# Redesigning a minibinder for an Opitutae antibiotic biosynthesis monooxygenase

Our target is an antibiotic biosynthesis monooxygenase from Opitutae, or possibly one domain of it: MSHIVILEGSVPTDKLEACVELFAKNRLADTKTYDGCQSCLGAVNKSESVITLWTQWESAEHFDRYMEWRTERGDFAEVLSYFIGEPRITRSKLFFS

We start from this 85-residue minibinder: DEAEKIKAEVKEILVELEKLEKEVSGSNSKTLKRMARIIIKLAKKFLKDDKDGDDDEEDRRNEYRSLRFQFRQLIDQIEYQKENQ

Co-folded model of the target and the binder:
Amino acid sequence: MSHIVILEGSVPTDKLEACVELFAKNRLADTKTYDGCQSCLGAVNKSESVITLWTQWESAEHFDRYMEWRTERGDFAEVLSYFIGEPRITRSKLFFS
Amino acid sequence: DEAEKIKAEVKEILVELEKLEKEVSGSNSKTLKRMARIIIKLAKKFLKDDKDGDDDEEDRRNEYRSLRFQFRQLIDQIEYQKENQ
């Protein structure tokens, strides 16, 4: 059963455009092509200054391997510097599509 | 002192990571153990790196936030595996 991971976080308004660009040109480009990634979407709500990422994985194990790879790269600090606090991440089983 | 509080928290994270690395089980345990080992190395480097300078304070805070985030993600992955076996 496909594994869904959603990230959502608030970004200061003066940094929102740069944050979107970082995700679109770099971080999500990597994610989209990683083994087991079936869908990778990013959305921005400009009025609330919120970024939401939706990712779908063949299995939770595929996502876990992706997270190991991302952790080894050590590139979380830059992404986290854009968010007010920590982004919220949720994990779910796909039950309808 | 904020710097000392951060070091104490990283020490606590390191203790828990070493416990988790040994105790994690299940179908995905090899990946989760490797992830734990990576974060253990980062936490040990953080504690060993005793450089002190005004220019480094924000960098140390960002490293701590990154360590804490990665630790929390590992916890979430372990808990998800337990609940969805």

The target site combines a helical surface, from Ala60 to Ser81, with loop residues Glu86 and Pro87 and strand residues including His3, Ile89, Arg91 and Lys93. The binder meets it with helices 2 and 3.

Nothing here is measured in a laboratory: structures and binding effects are all computational predictions. Each candidate mutates the incumbent, our best design so far. Mutations come in pairs, so their individual effects remain inferences.

## R65E/Q77H

Predicted affinity falls sharply with R65E/Q77H, both in helix 3. The binder's Arg65 hydrogen-bonds to the backbone of target Leu80 and Gly85, whereas glutamate, unable to donate such bonds, only grazes Leu80. At position 77, histidine hydrogen-bonds to target Asp64 and Arg91 but loses glutamine's packing against Asp64 and Met67.

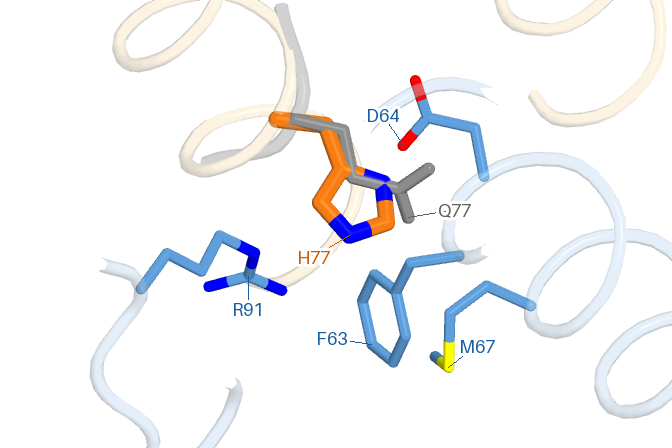
Q77H, with the old side chain gray, the new one orange, and target Phe63, Asp64, Met67 and Arg91 blue. Only one of the repeated predictions is pictured each time, with dashes for its possible hydrogen bonds; the text goes by what most predictions agree on, which may be fewer bonds.

## N28E/R68M

N28E/R68M leaves predicted binding about the same. In helix 2, we lose Asn28's contacts with target Glu61 and Asp64; in helix 3, Arg68's salt bridge to target Glu86. Neither replacement finds a steady partner, so these interactions seem dispensable. The starting design stays.

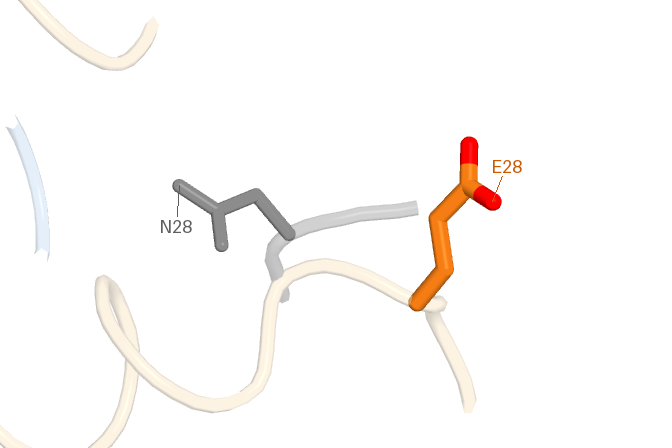
N28E, with the old binder overlaid on the new pose and no target residue near enough to draw.

## F69V/Q77E

F69V/Q77E is predicted to diminish binding severely, and yields no trustworthy pose. In the incumbent, helix 3's Phe69 lies against a hydrophobic target patch: Phe76, Leu80, Pro87 and Ile89. Valine may be too small to cover it, while glutamate at 77 may repel target Asp64.

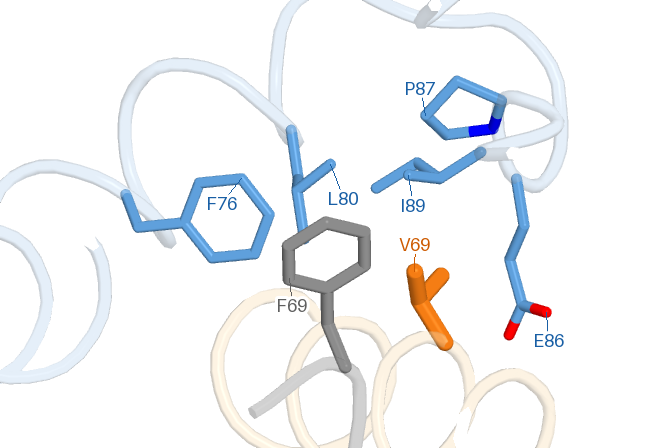
F69V, with target Phe76, Leu80, Glu86, Pro87 and Ile89.

## S27W/Y80K

With S27W/Y80K, predicted binding is much weaker. Helix 3's Tyr80 hydrogen-bonds to target His3 and packs against His3, Ala60 and Arg91. Lysine merely brushes Arg91, a like charge. In helix 2, tryptophan gives up Ser27's hydrogen bond to target Glu61, and neighboring Asn28 loses its contacts too.

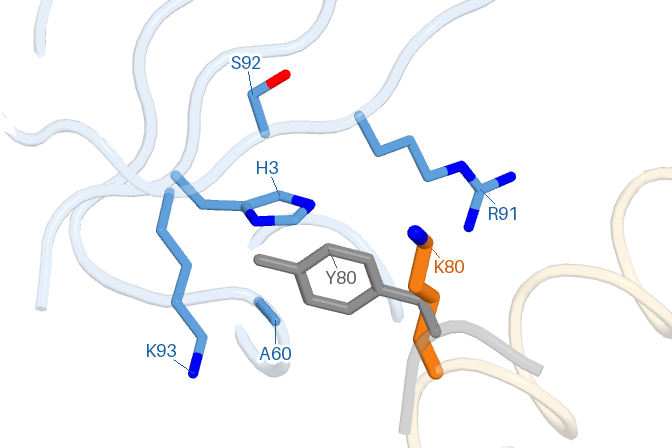
Y80K, with target His3, Ala60, Arg91, Ser92 and Lys93.

## N28A/K41R

Predicted affinity rises with N28A/K41R, both in helix 2. Lys41 has no steady partner, but arginine forms a salt bridge with target Glu72, plausibly helped by its broad charged tip. Alanine sheds Asn28's contacts, while the binder's Thr31 and Gln81 gain hydrogen bonds to target Glu61 and Asp64, respectively. This becomes the incumbent.

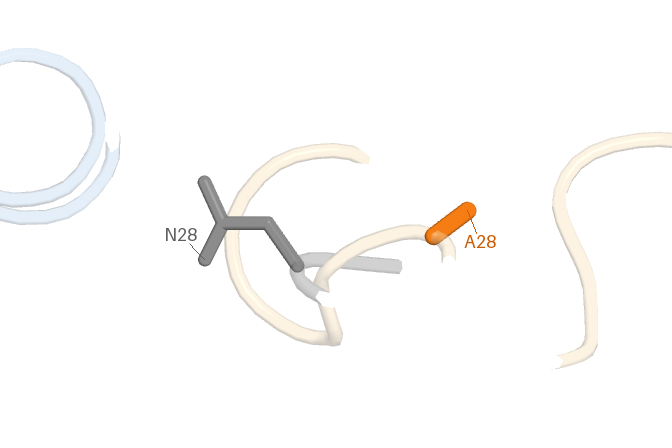
N28A, with the old binder superimposed on the new pose and no target residue within drawing range.

## Q77F/Q81H

Q77F/Q81H, in helix 3, makes predicted binding far weaker. Phenylalanine trades Gln77's hydrogen bond to target Asp64 for packing against Phe63, Met67 and Arg91, and histidine preserves position 81's bond to Asp64. But the binder's Asp76 loses a salt bridge to target Arg91, and Thr31 its new hydrogen bond. The added bulk may disturb how the helices sit.

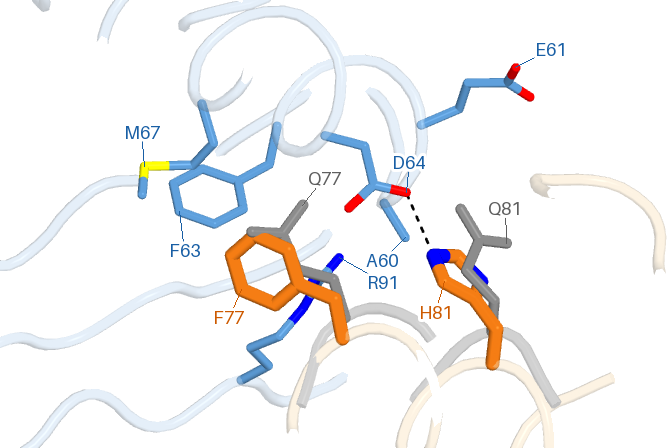
Q77F and Q81H, with target Ala60, Glu61, Phe63, Asp64, Met67 and Arg91.

## Q70E/Q77A

Q70E/Q77A is predicted to boost binding. Glutamate keeps Gln70's packing against target Phe76 and adds Thr71. Alanine gives up Gln77's contacts, only skimming target Asp64 and Arg91. Other helix 3 contacts also disappear, so contacts alone do not explain the gain. Perhaps small, helix-friendly alanine lets the surfaces settle together. Both mutations join N28A/K41R in the incumbent.

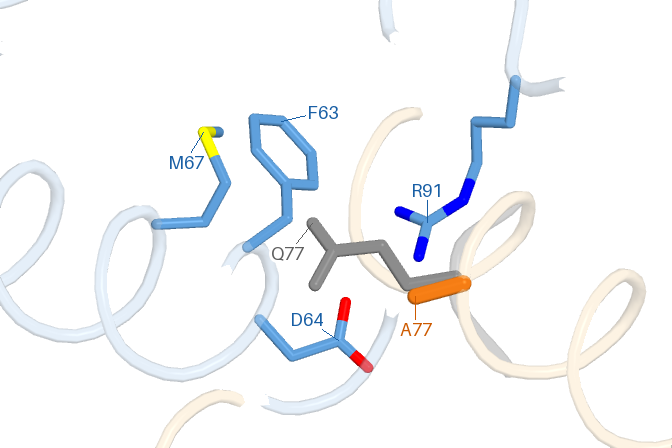
Q77A, with target Phe63, Asp64, Met67 and Arg91.

## N62M/Y80V

Predicted affinity falls with N62M/Y80V. In helix 3, methionine packs against target Leu80 and Ser81, where Asn62 makes little contact. Valine, though, loses Tyr80's hydrogen bond to target His3 and its reach to Ala60. That loss may outweigh the new packing.

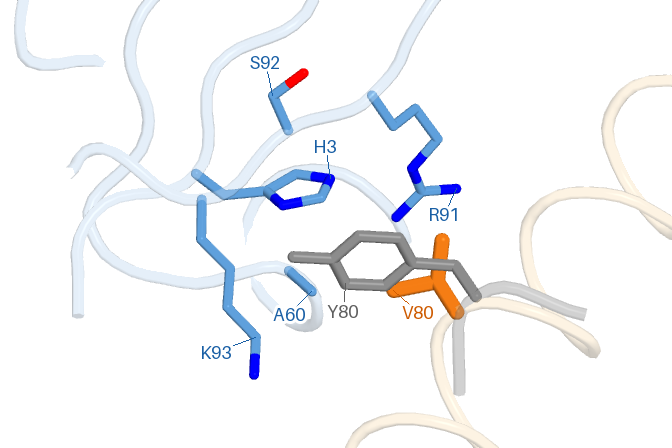
Y80V, with target His3, Ala60, Arg91, Ser92 and Lys93.

## E70K/N84G

For E70K/N84G, predicted binding is weaker. Lysine still packs against target Thr71 and Phe76, despite reversing the charge. Near the binder's C-terminus, glycine removes Asn84's hydrogen bond and packing with target Lys93, and may loosen the end of helix 3.

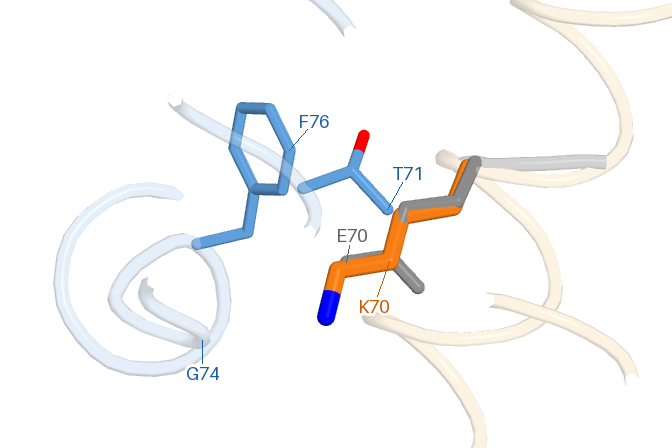
E70K, with target Thr71, Gly74 and Phe76.

## S66I/Y80N

S66I/Y80N sends predicted affinity steeply down. Helix 3's Ser66 packs against target Ala77, and isoleucine adds Phe76 and Leu80, seemingly suitable hydrophobic partners. However, asparagine retains only Arg91 among Tyr80's target partners, probably because it is too short.

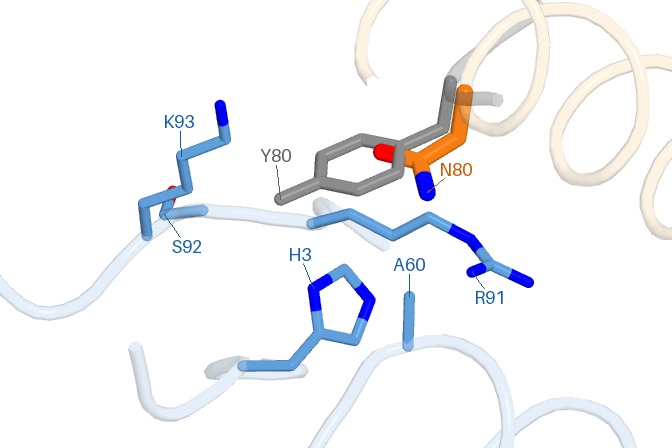
Y80N, with target His3, Ala60, Arg91, Ser92 and Lys93.

## S66V/Y80D

Predicted binding is also much weaker with S66V/Y80D. Valine at 66 packs against target Ala77 and Leu80. Aspartate forms a salt bridge with target Arg91 but abandons His3 and Ala60. Charge pairing seems a poor substitute for tyrosine's ring, although the branched residue at 66 could share the blame.

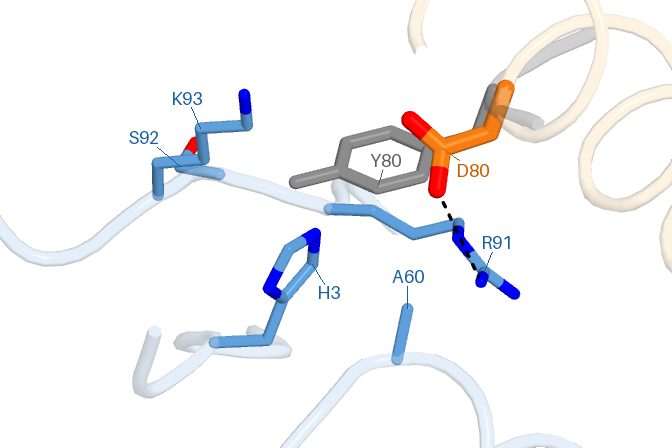
Y80D, with target His3, Ala60, Arg91, Ser92 and Lys93.

## K11E/M35L

Predicted affinity is essentially unchanged by K11E/M35L. Position 11, in helix 1, makes no lasting target contact either way. In helix 2, Met35 packs against target Asp64, Met67 and Glu68, while leucine meets Thr71 instead. Either hydrophobic side chain seems acceptable, and the incumbent stands.

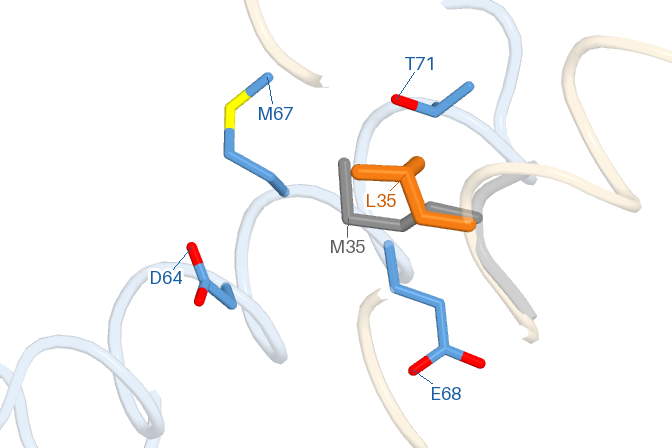
M35L, with target Asp64, Met67, Glu68 and Thr71.

## A28L/A77P

A28L/A77P is predicted to diminish binding greatly. Leucine at 28 finds no steady partner. Proline at 77 packs against target Arg91, but it cannot donate a backbone hydrogen bond and probably distorts helix 3. Consistent with that, the binder's Tyr80, one turn away, loses hold of target His3.

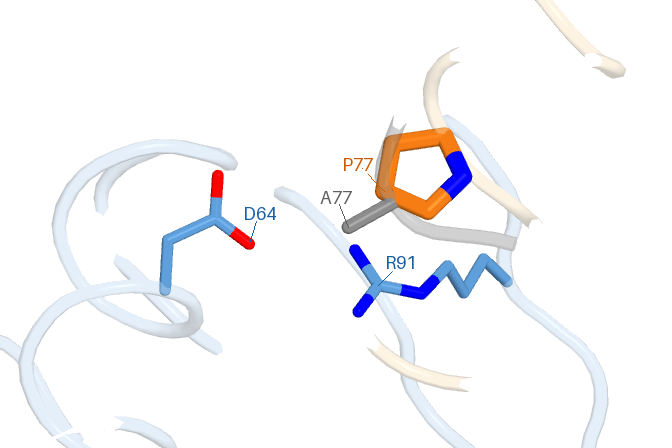
A77P, with target Asp64 and Arg91.

## E70H/Y80E

With E70H/Y80E, predicted affinity falls. Histidine at 70 leaves target Phe76 for Arg70 and hydrogen-bonds to Thr71. Glutamate at 80 keeps the hydrogen bond to target His3 and adds a salt bridge to Arg91, but lacks tyrosine's packing. The ring itself appears to matter.

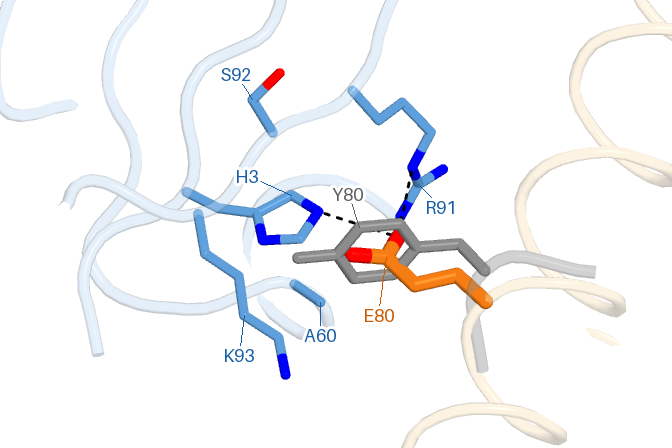
Y80E, with target His3, Ala60, Arg91, Ser92 and Lys93.

## F69Y/A77V

Predicted binding is far weaker with F69Y/A77V. Tyrosine keeps Phe69's partners and adds target Glu86 and Pro87; valine packs against target Arg91. Meanwhile, the binder's Tyr80 loses target Ala60, and Glu70 loses Phe76. Burying a hydroxyl may be costly, or branched valine may fit helix 3 poorly.

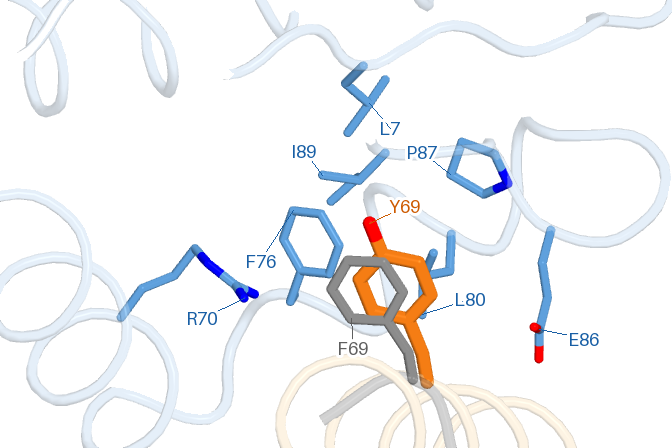
F69Y, with target Leu7, Arg70, Phe76, Leu80, Glu86, Pro87 and Ile89.

## L32Y/F69M

L32Y/F69M is predicted to diminish binding. In helix 2, tyrosine adds a hydrogen bond to target Asp64, against which Leu32 already packs, but neighboring Thr31 loses its bond to target Glu61. Methionine covers Phe69's patch, though a flexible chain may fill it less well than a rigid ring.

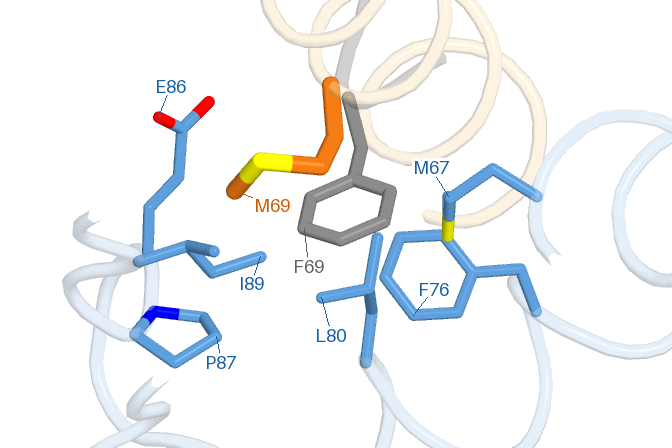
F69M, with target Met67, Phe76, Leu80, Glu86, Pro87 and Ile89.

## What this target wants

The best design carries N28A/K41R/Q70E/Q77A, with a confidently modelled interface and much stronger predicted binding than the start: DEAEKIKAEVKEILVELEKLEKEVSGSASKTLKRMARIIIRLAKKFLKDDKDGDDDEEDRRNEYRSLRFEFRQLIDAIEYQKENQ

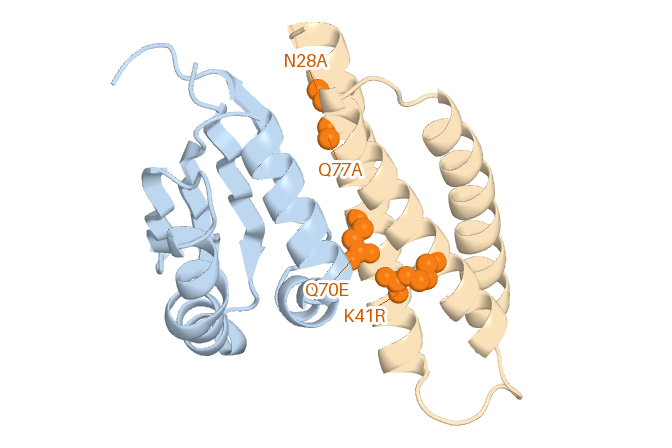
The final complex, with the target pale blue, the binder pale orange and mutated side chains as orange spheres.

The predictions favor two aromatic anchors on helix 3: Phe69 against target Phe76, Leu80 and Ile89, and Tyr80 against target His3, Ala60 and Arg91. Every candidate replacing either fares worse, though always alongside another mutation.

Between the anchors, they favor small Ala77, together with Glu70 packing against target Thr71 and Phe76. Beyond them, Asn84 supplies a hydrogen bond to target Lys93.

On helix 2, the favored design answers an acidic target surface with Thr31 bonded to Glu61, Arg34 to Glu68 and Arg41 to Glu72. The binder's Leu32, Met35 and Ile38 provide hydrophobic packing, while position 28 needs no steady contact.

The predictions argue against bulk, branching or proline at binder position 77, and caution against an acid at 65 or glycine at 84. Above all, they discourage trading an aromatic anchor for new contacts elsewhere.